# An antibody Fv against a YcfA family protein, swap by swap

The target, a bacterial YcfA family protein: MNWPSVKARQVLAALFRLGWVEIRQCGSHKTLARTGWPNYIWAFSDGDELGRKMLSRIAKHTGLTPEDL

The starting antibody Fv: VH: QVQLVQSGAEVKKPGASVKVSCKASGYTFTNSYIHWVRQAPGQGLEWMGRINANLGYTKYAPRLQDRVTMTRDTSTSTVYMELSSLRSEDTAVYYCAREIFTDDGSSWYWGQGTTVTVSS VL: DVVMTQSPLSLPVTLGQPASISCKSSQSLLNSYGKNALNWFQQRPGQSPRRLIYEASNRDSGVPDRFSGSGSGTDFTLKISRVEAEDVGVYYCMQSYQATLTFGQGTRLEIK

Predicted complex (target, then binder):
Amino acid sequence: MNWPSVKARQVLAALFRLGWVEIRQCGSHKTLARTGWPNYIWAFSDGDELGRKMLSRIAKHTGLTPEDL
Amino acid sequence: QVQLVQSGAEVKKPGASVKVSCKASGYTFTNSYIHWVRQAPGQGLEWMGRINANLGYTKYAPRLQDRVTMTRDTSTSTVYMELSSLRSEDTAVYYCAREIFTDDGSSWYWGQGTTVTVSS
Amino acid sequence: DVVMTQSPLSLPVTLGQPASISCKSSQSLLNSYGKNALNWFQQRPGQSPRRLIYEASNRDSGVPDRFSGSGSGTDFTLKISRVEAEDVGVYYCMQSYQATLTFGQGTRLEIK
Repeated sequence: MNWPSVKARQVLAALFRLGWVEIRQCGSHKTLARTGWPNYIWAFSDGDELGRKMLSRIAKHTGLTPEDL
Repeated sequence: QVQLVQSGAEVKKPGASVKVSCKASGYTFTNSYIHWVRQAPGQGLEWMGRINANLGYTKYAPRLQDRVTMTRDTSTSTVYMELSSLRSEDTAVYYCAREIFTDDGSSWYWGQGTTVTVSS
Repeated sequence: DVVMTQSPLSLPVTLGQPASISCKSSQSLLNSYGKNALNWFQQRPGQSPRRLIYEASNRDSGVPDRFSGSGSGTDFTLKISRVEAEDVGVYYCMQSYQATLTFGQGTRLEIK
């Protein structure tokens, strides 16, 4: 898997296209839900740069792939 | 108490388009998907696609993606499914289904169905 | 797309007896959390569908405990321990592993 460095807002938009929805927001934290997956806490600010290691961790918890952006 | 009310039955000719509405009762539209599922006479369920009710992101079944468009109007809590270039095999009951997400998982609520008949 | 195959397609059952419906997916539905993205829906005659089971084995709210789901990966089963008259209808499995959802072809349950 070859992950580019991307802004957090781009990753979040990809999660929404993949099937995640926001069910709650408290401050900078969003609780995301997806059918068949445990809820996931999104704690990044939109402008945060996410590198390969963090994207791999997000992918493990969300089903995100590099093809999803 | 959660209700989805769909628009009425439609009769269309081949080549036309149909637009079916689905209005959700209640306060919150934001933490849900609206799915569209159709069922031809005597046949099984076919998932057509879904729309994220809050943000408008869509995912369509590959078989239909060149003919289906889903939109929403958050001010009226209504979603729409438009199917173009209708054929006789598009004759079906069209259901909307709301998947509402909470901390404890999701719940599904179904509209009453809208019969669309495509005949020449 | 993930293909969902149900068997049998028609299931006549004597009232009070058990029923078992099989669903097989063309790829694994098991995610990294050990959960299977497999759902069961019921459609009674003349009614809209309703979900019975999610994550292969979890009953939805209000679903009688005579319904149970089991299986993992590619092979799944819906069981009804004692069939009642109200259970007549068509049962569908549906995978929610992919963004594109797909149903099985359905199993018609009838009282013989």

The site ran from a target helix carrying Phe16 and Arg17, through a turn at Gly19 and a strand from Val21 to Arg24, to the loop from Arg34 to Asn39, with Lys60 and His61 alongside. VH covered the helix, turn and strand, VL reached Lys60 and His61, and both met at the loop.

Antibody residues always carry VH or VL here, numbered sequentially along each chain, and unlabelled residues are the target's. The structures were all computed, so every effect on binding is a prediction rather than a measurement. Each step was made on, and compared with, the best design so far, the parent.

## The strand and the neighbouring loop

We began with VH D103Y/VL S32R. VH Asp103 had a salt bridge with Arg24 and a hydrogen bond to Asn39, while VL Ser32 bonded to the Lys60 backbone. Predicted binding was weaker. The tyrosine lay against Ile23 and Thr31 and reached Asn39 through its own backbone, and the arginine rested on Lys60 and His61. The new packing may not have repaid the lost salt bridge, though either swap could have been responsible.

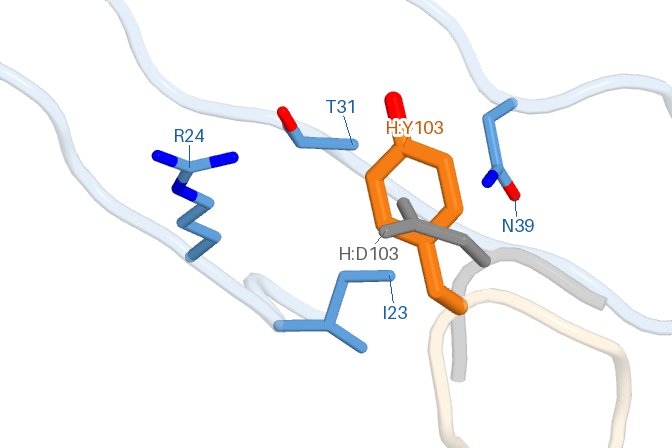
VH D103Y is shown with Ile23, Arg24, Thr31 and Asn39, with the old side chain gray, the new one orange and target residues blue. In every panel, a dashed line is a polar contact in that particular model; the discussion ignores those that don't recur across predictions.

Step two, VH E99T, replaced a glutamate that hydrogen-bonded to Thr35. It was predicted to be severely damaging. The complex could not be modelled reliably, but threonine is shorter and uncharged, and plausibly could not maintain that bond.

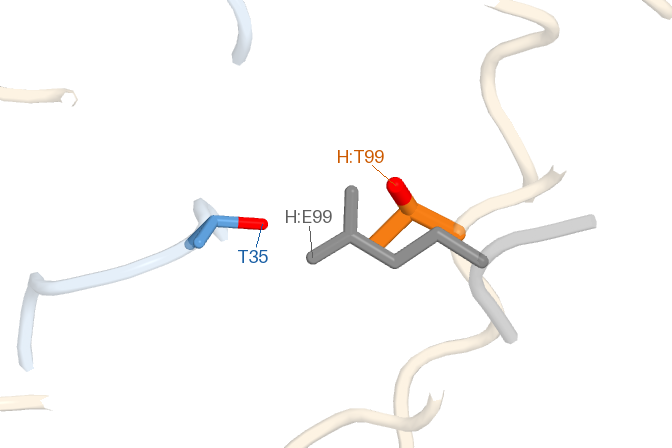
VH E99T is shown beside the target's Thr35.

Next came VL K35Q, at a lysine that only grazed Gly36. This swap was expected to hurt binding. The glutamine settled against Pro38, and VL Tyr97 gained contact with Trp37. Those gains did not explain the result, although the lost positive charge may have mattered.

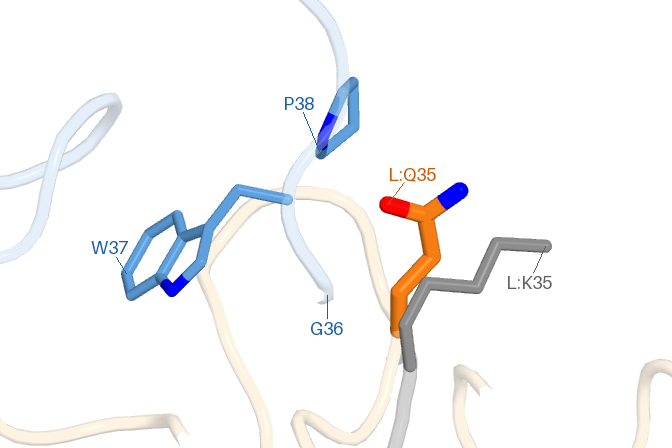
VL K35Q appears with Gly36, Trp37 and Pro38.

## The VH contacts from helix to strand

VH Arg50 donated a hydrogen bond to the backbone of Leu18, at the end of the helix, and step four tried VH R50Y. Predicted binding was much weaker, and no dependable structure emerged. Helix ends of this kind expose carbonyl oxygens, which probably suited a flexible, positive arginine better than a rigid, neutral ring.

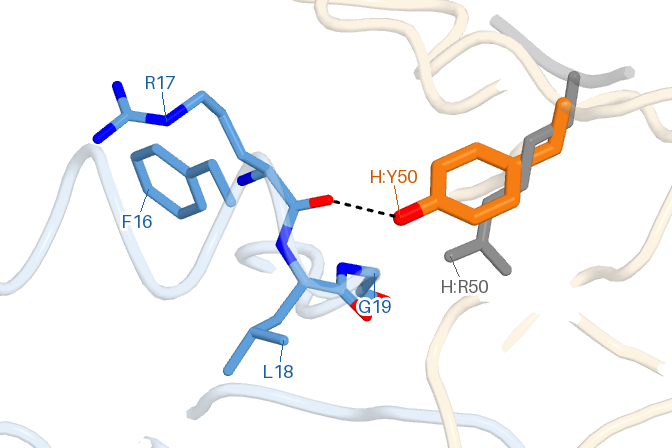
VH R50Y is drawn with Phe16, Arg17, Leu18 and Gly19.

VH F101Y added just a hydroxyl to a ring nestled against Val21, Ala33 and Arg34. It was predicted to impair binding greatly. With no trustworthy model of the new contacts, we could only infer that this patch lacked room, or a polar partner, for the hydroxyl.

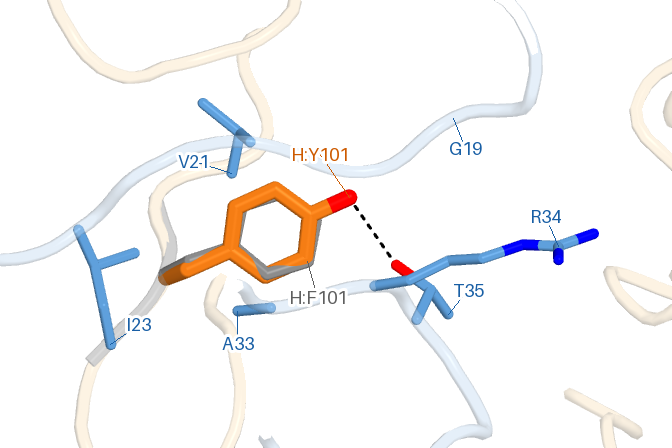
VH F101Y is shown among target residues including Val21, Ala33 and Arg34.

Step six, VH D103N, kept the shape of the aspartate that engaged Arg24 and Asn39 while removing its charge. The swap was expected to reduce affinity. Asparagine still hydrogen-bonded to Arg24, but the salt bridge and the Asn39 bond were gone, suggesting that the negative charge contributed.

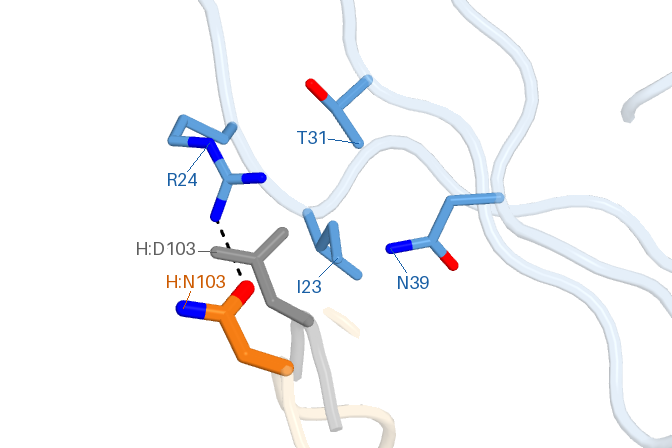
VH D103N appears with Ile23, Arg24, Thr31 and Asn39.

VH D103E/VL S96M lengthened that same partner of Arg24 and replaced a serine that brushed Thr35. Predicted binding was weaker. Glutamate kept the salt bridge and touched Ile23 but lost Asn39, while the methionine's backbone bonded to Arg34. The acid's length may have mattered along with its charge, or the bulkier methionine may have carried the cost.

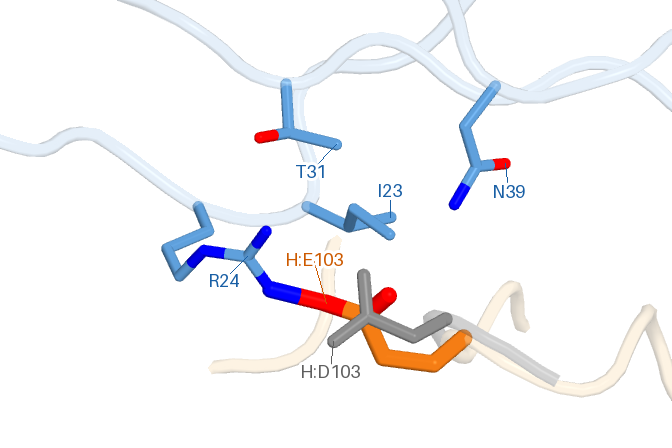
VH D103E is drawn with Ile23, Arg24, Thr31 and Asn39.

In step eight, VH F101N/T102L changed the ring lying on Val21, Ala33 and Arg34, and a threonine that scarcely reached Ile23. The pair was predicted to be highly damaging, and the antibody's placement became uncertain. Trading a broad hydrophobic ring for a small amide was a likely cause, though the leucine was not tested alone.

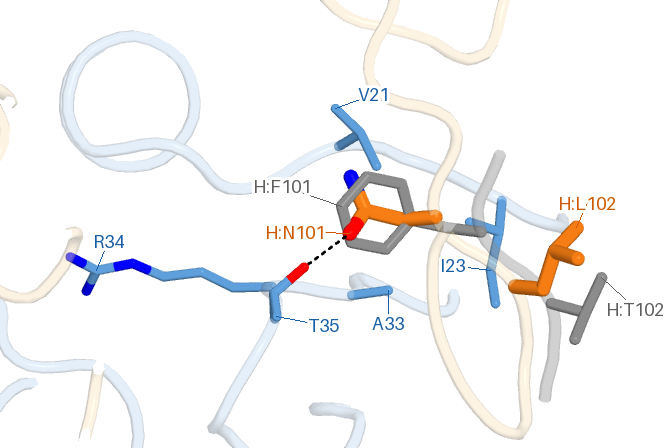
VH F101N/T102L is shown with Val21, Ile23, Ala33, Arg34 and Thr35.

## The Trp37 patch and the Gly19 turn

VL Y33M exchanged a tyrosine that leaned on Trp37, Pro38 and His61. It was predicted to improve binding, and this design became the parent. Methionine touched the same residues, so the contacts alone did not explain the gain. Perhaps its flexible chain followed that uneven surface more comfortably than a flat ring.

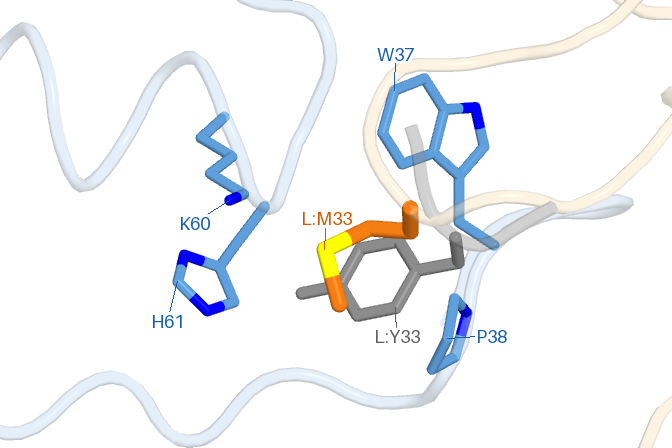
VL Y33M appears with Trp37, Pro38, Lys60 and His61.

Step ten was VH N31L/Y33N. In the parent, VH Asn31 rested on Ile23, while VH Tyr33 covered Gly19 and Val21 and bonded to the backbone of Phe16, Gly19 and Trp20. Predicted binding was much stronger, and both swaps were carried forward.

Leucine stayed on Ile23, and the new asparagine kept the Gly19 backbone bond. Elsewhere, VH Arg50 gained contact with Gly19 and VL Glu55 bonded to the Gly36 backbone, while VH Phe101 lost touch with Thr35. Leucine plausibly matched the hydrophobic Ile23 better, and a smaller residue at VH 33 may have let the turn sit closer. Neither swap could be credited separately.

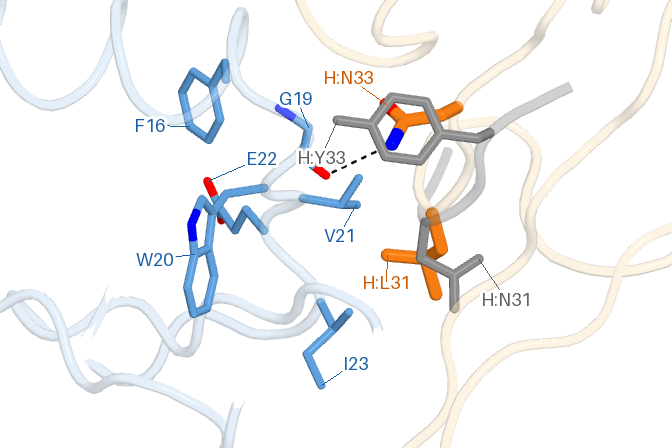
VH N31L/Y33N is shown with Phe16 and the stretch from Gly19 to Ile23.

## The Phe16 face and the Gly36 loop

VH L55I/Y57F altered a leucine touching Phe16 and a tyrosine lying along Ala13, Phe16 and Arg17. Together they were expected to hurt binding. Both replacements kept those partners, and VH Asn33 and VH Phe101 picked up Val21 and Ile23, respectively. However, the bonds from VH Ser106 to Thr35 and from VL Glu55 to Gly36 disappeared, as did the contact of VL Lys35 with Gly36. Small changes at the helix may have tilted the antibody away from the loop.

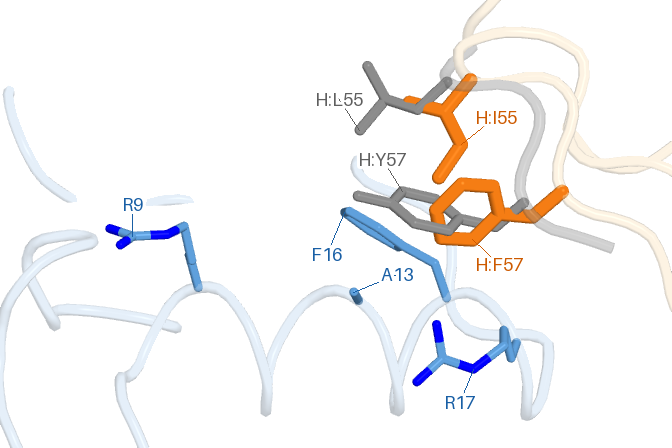
VH L55I/Y57F is drawn with Arg9, Ala13, Phe16 and Arg17.

Step twelve tried VL N31T/K35Y. The asparagine bonded to the Gly36 backbone and lay against Trp37, and the lysine touched Gly36. The combination was predicted to impair binding. Threonine kept Trp37 without the backbone bond, and tyrosine sat on Pro38. VL Met33 lost Trp37 and Pro38, and VH Ser106 lost its bond to Thr35. Added VH packing on Val21, Ile23 and Thr35 apparently did not offset this disturbance at the loop.

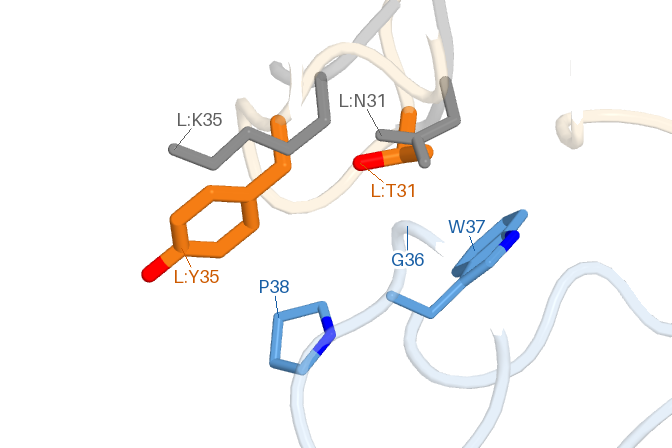
VL N31T/K35Y appears with Gly36, Trp37 and Pro38.

Then came VH L55Y/VL K35R, at the leucine on Phe16 and the lysine on Gly36. This pair was predicted to be advantageous and gave us a new parent. Tyrosine retained Phe16 and also reached Glu22, with both packing and a hydrogen bond. Arginine stayed positive while spanning Gly36 and Pro38. VH Asn52 gained a bond to the Trp20 backbone, and VH Phe101 regained Thr35. Each swap extended an existing contact, so either or both may have helped.

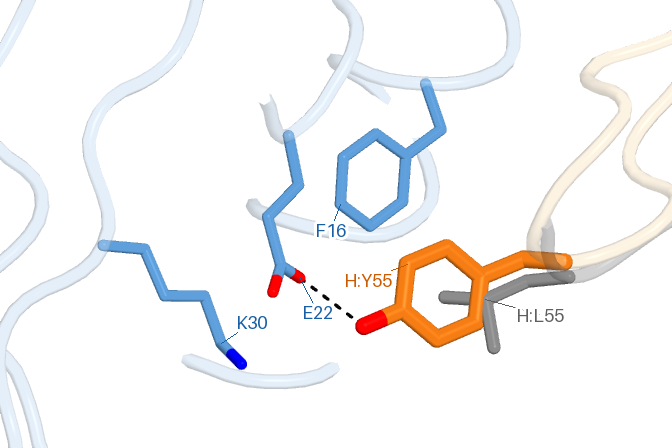
VH L55Y is shown with Phe16, Glu22 and Lys30.

VL N31W put a large ring in place of the asparagine that held the Gly36 backbone and touched Trp37. It was expected to reduce affinity sharply. Tryptophan preserved those interactions and added Pro38, but VL Met33 came away from Trp37 and Pro38, and VL Ser32 lost its packing against Lys60. The ring seemed to crowd out its neighbours, a cost that its own contacts would not have revealed.

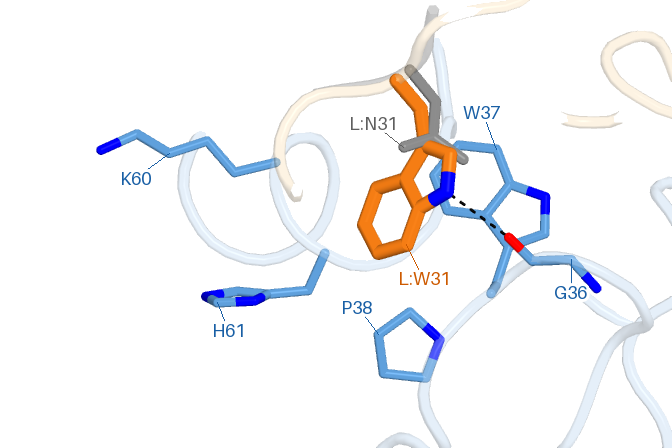
VL N31W is drawn with Gly36, Trp37, Pro38, Lys60 and His61.

Step fifteen, VL M33V/R35S, shortened both the methionine on Trp37, Pro38 and His61 and the arginine on Gly36 and Pro38. Predicted binding was weaker. Valine no longer reached His61, and serine kept only Gly36. Reduced reach at either position, or the missing positive charge, could have accounted for this.

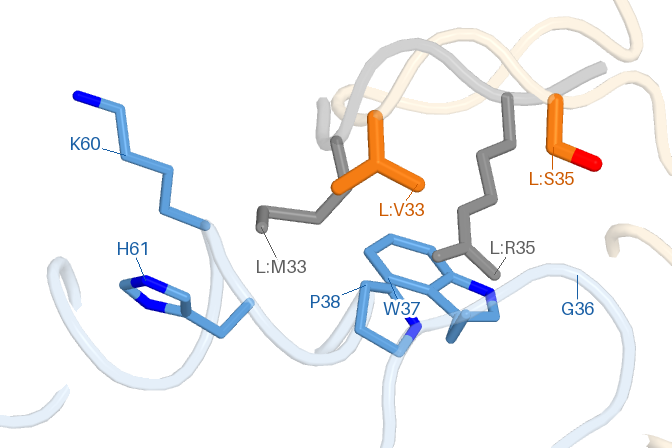
VL M33V/R35S appears with Gly36, Trp37, Pro38, Lys60 and His61.

## The exposed backbone and His61

VH L31Y/R50Y replaced the leucine on Ile23 and the arginine that, in this parent, touched Gly19 and bonded to the backbone of Arg17 and Leu18. The pair was predicted to be damaging. VH Tyr31 stayed on Ile23, while VH Tyr50 lay on Gly19 and bonded to the backbone of Phe16, Arg17 and Gly19. Taken with step four, this suggested that neutral hydrogen bonds did not substitute for arginine at the helix end, although the swap at VH 31 may also have contributed.

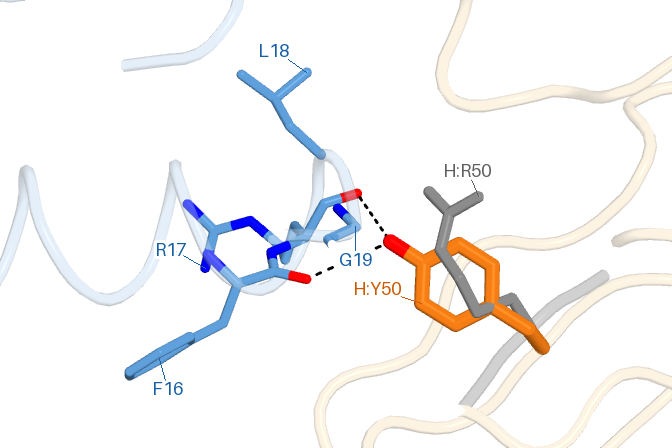
VH R50Y is shown beside Phe16, Arg17, Leu18 and Gly19.

VH N33A/VL N31S trimmed two asparagines, the first bonded to the Gly19 backbone and the second bonded to the Gly36 backbone while touching Trp37. It was expected to hurt binding. Alanine merely skimmed Val21, and serine kept only Trp37. Packing of VH Phe101 on Thr35 and of VL Ser32 on Lys60 also vanished. The lost backbone bonds were the likely cause, though their shares could not be separated.

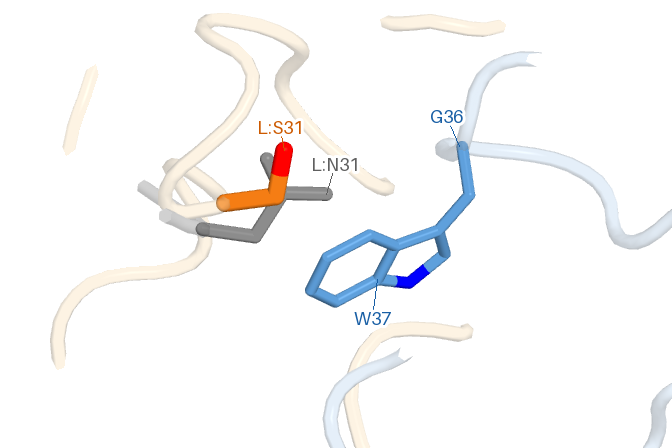
VL N31S is drawn with Gly36 and Trp37.

VL M33E introduced a charge where methionine met Trp37, Pro38 and His61. The swap was predicted to be tolerated, with binding about unchanged, and the parent was retained. Glutamate still lay against Trp37 and Pro38 and now hydrogen-bonded to His61. That bond may have balanced the cost of partly shielding a charge from water.

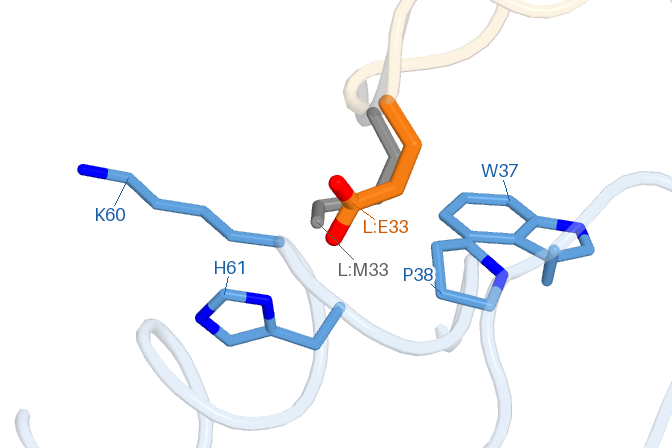
VL M33E appears with Trp37, Pro38, Lys60 and His61.

## The whole interface

The best design came from step thirteen and carried VH N31L/Y33N/L55Y and VL Y33M/K35R. Its predicted binding was much stronger than that of the starting Fv, and its interface was modelled with confidence.

Its sequence: VH: QVQLVQSGAEVKKPGASVKVSCKASGYTFTLSNIHWVRQAPGQGLEWMGRINANYGYTKYAPRLQDRVTMTRDTSTSTVYMELSSLRSEDTAVYYCAREIFTDDGSSWYWGQGTTVTVSS VL: DVVMTQSPLSLPVTLGQPASISCKSSQSLLNSMGRNALNWFQQRPGQSPRRLIYEASNRDSGVPDRFSGSGSGTDFTLKISRVEAEDVGVYYCMQSYQATLTFGQGTRLEIK

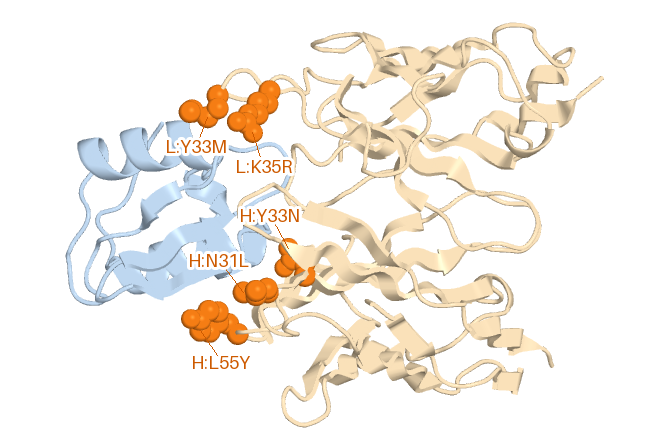
The whole final complex is shown with the target pale blue, the antibody pale orange and the side chains that differ from the start as orange spheres.

So what did this target want? In VH, the predictions favored keeping Arg50 at the helix end, Glu99 on the target's Thr35, Phe101 against the target's Val21, Ala33 and Arg34, and the short, acidic Asp103 opposite the target's Arg24. Lone swaps at VH 50, 99 and 101 were especially costly in the models, even when only a hydroxyl was added.

Around that core, they favored a hydrophobic leucine at VH 31 on Ile23, a compact hydrogen-bonding asparagine at VH 33 by Gly19, and tyrosines at VH 55 and 57 over Phe16, the former also reaching Glu22. These preferences all rested on paired swaps.

Along the loop, they favored asparagine at VL 31 for the Gly36 backbone, a flexible, unbranched methionine or glutamate at VL 33 spanning Trp37 to His61, and a long, positive side chain at VL 35. They argued against removing the charges at these positions, shortening the asparagines that held the target's backbone, and adding bulk at VL 31 that gained contact at its neighbours' expense.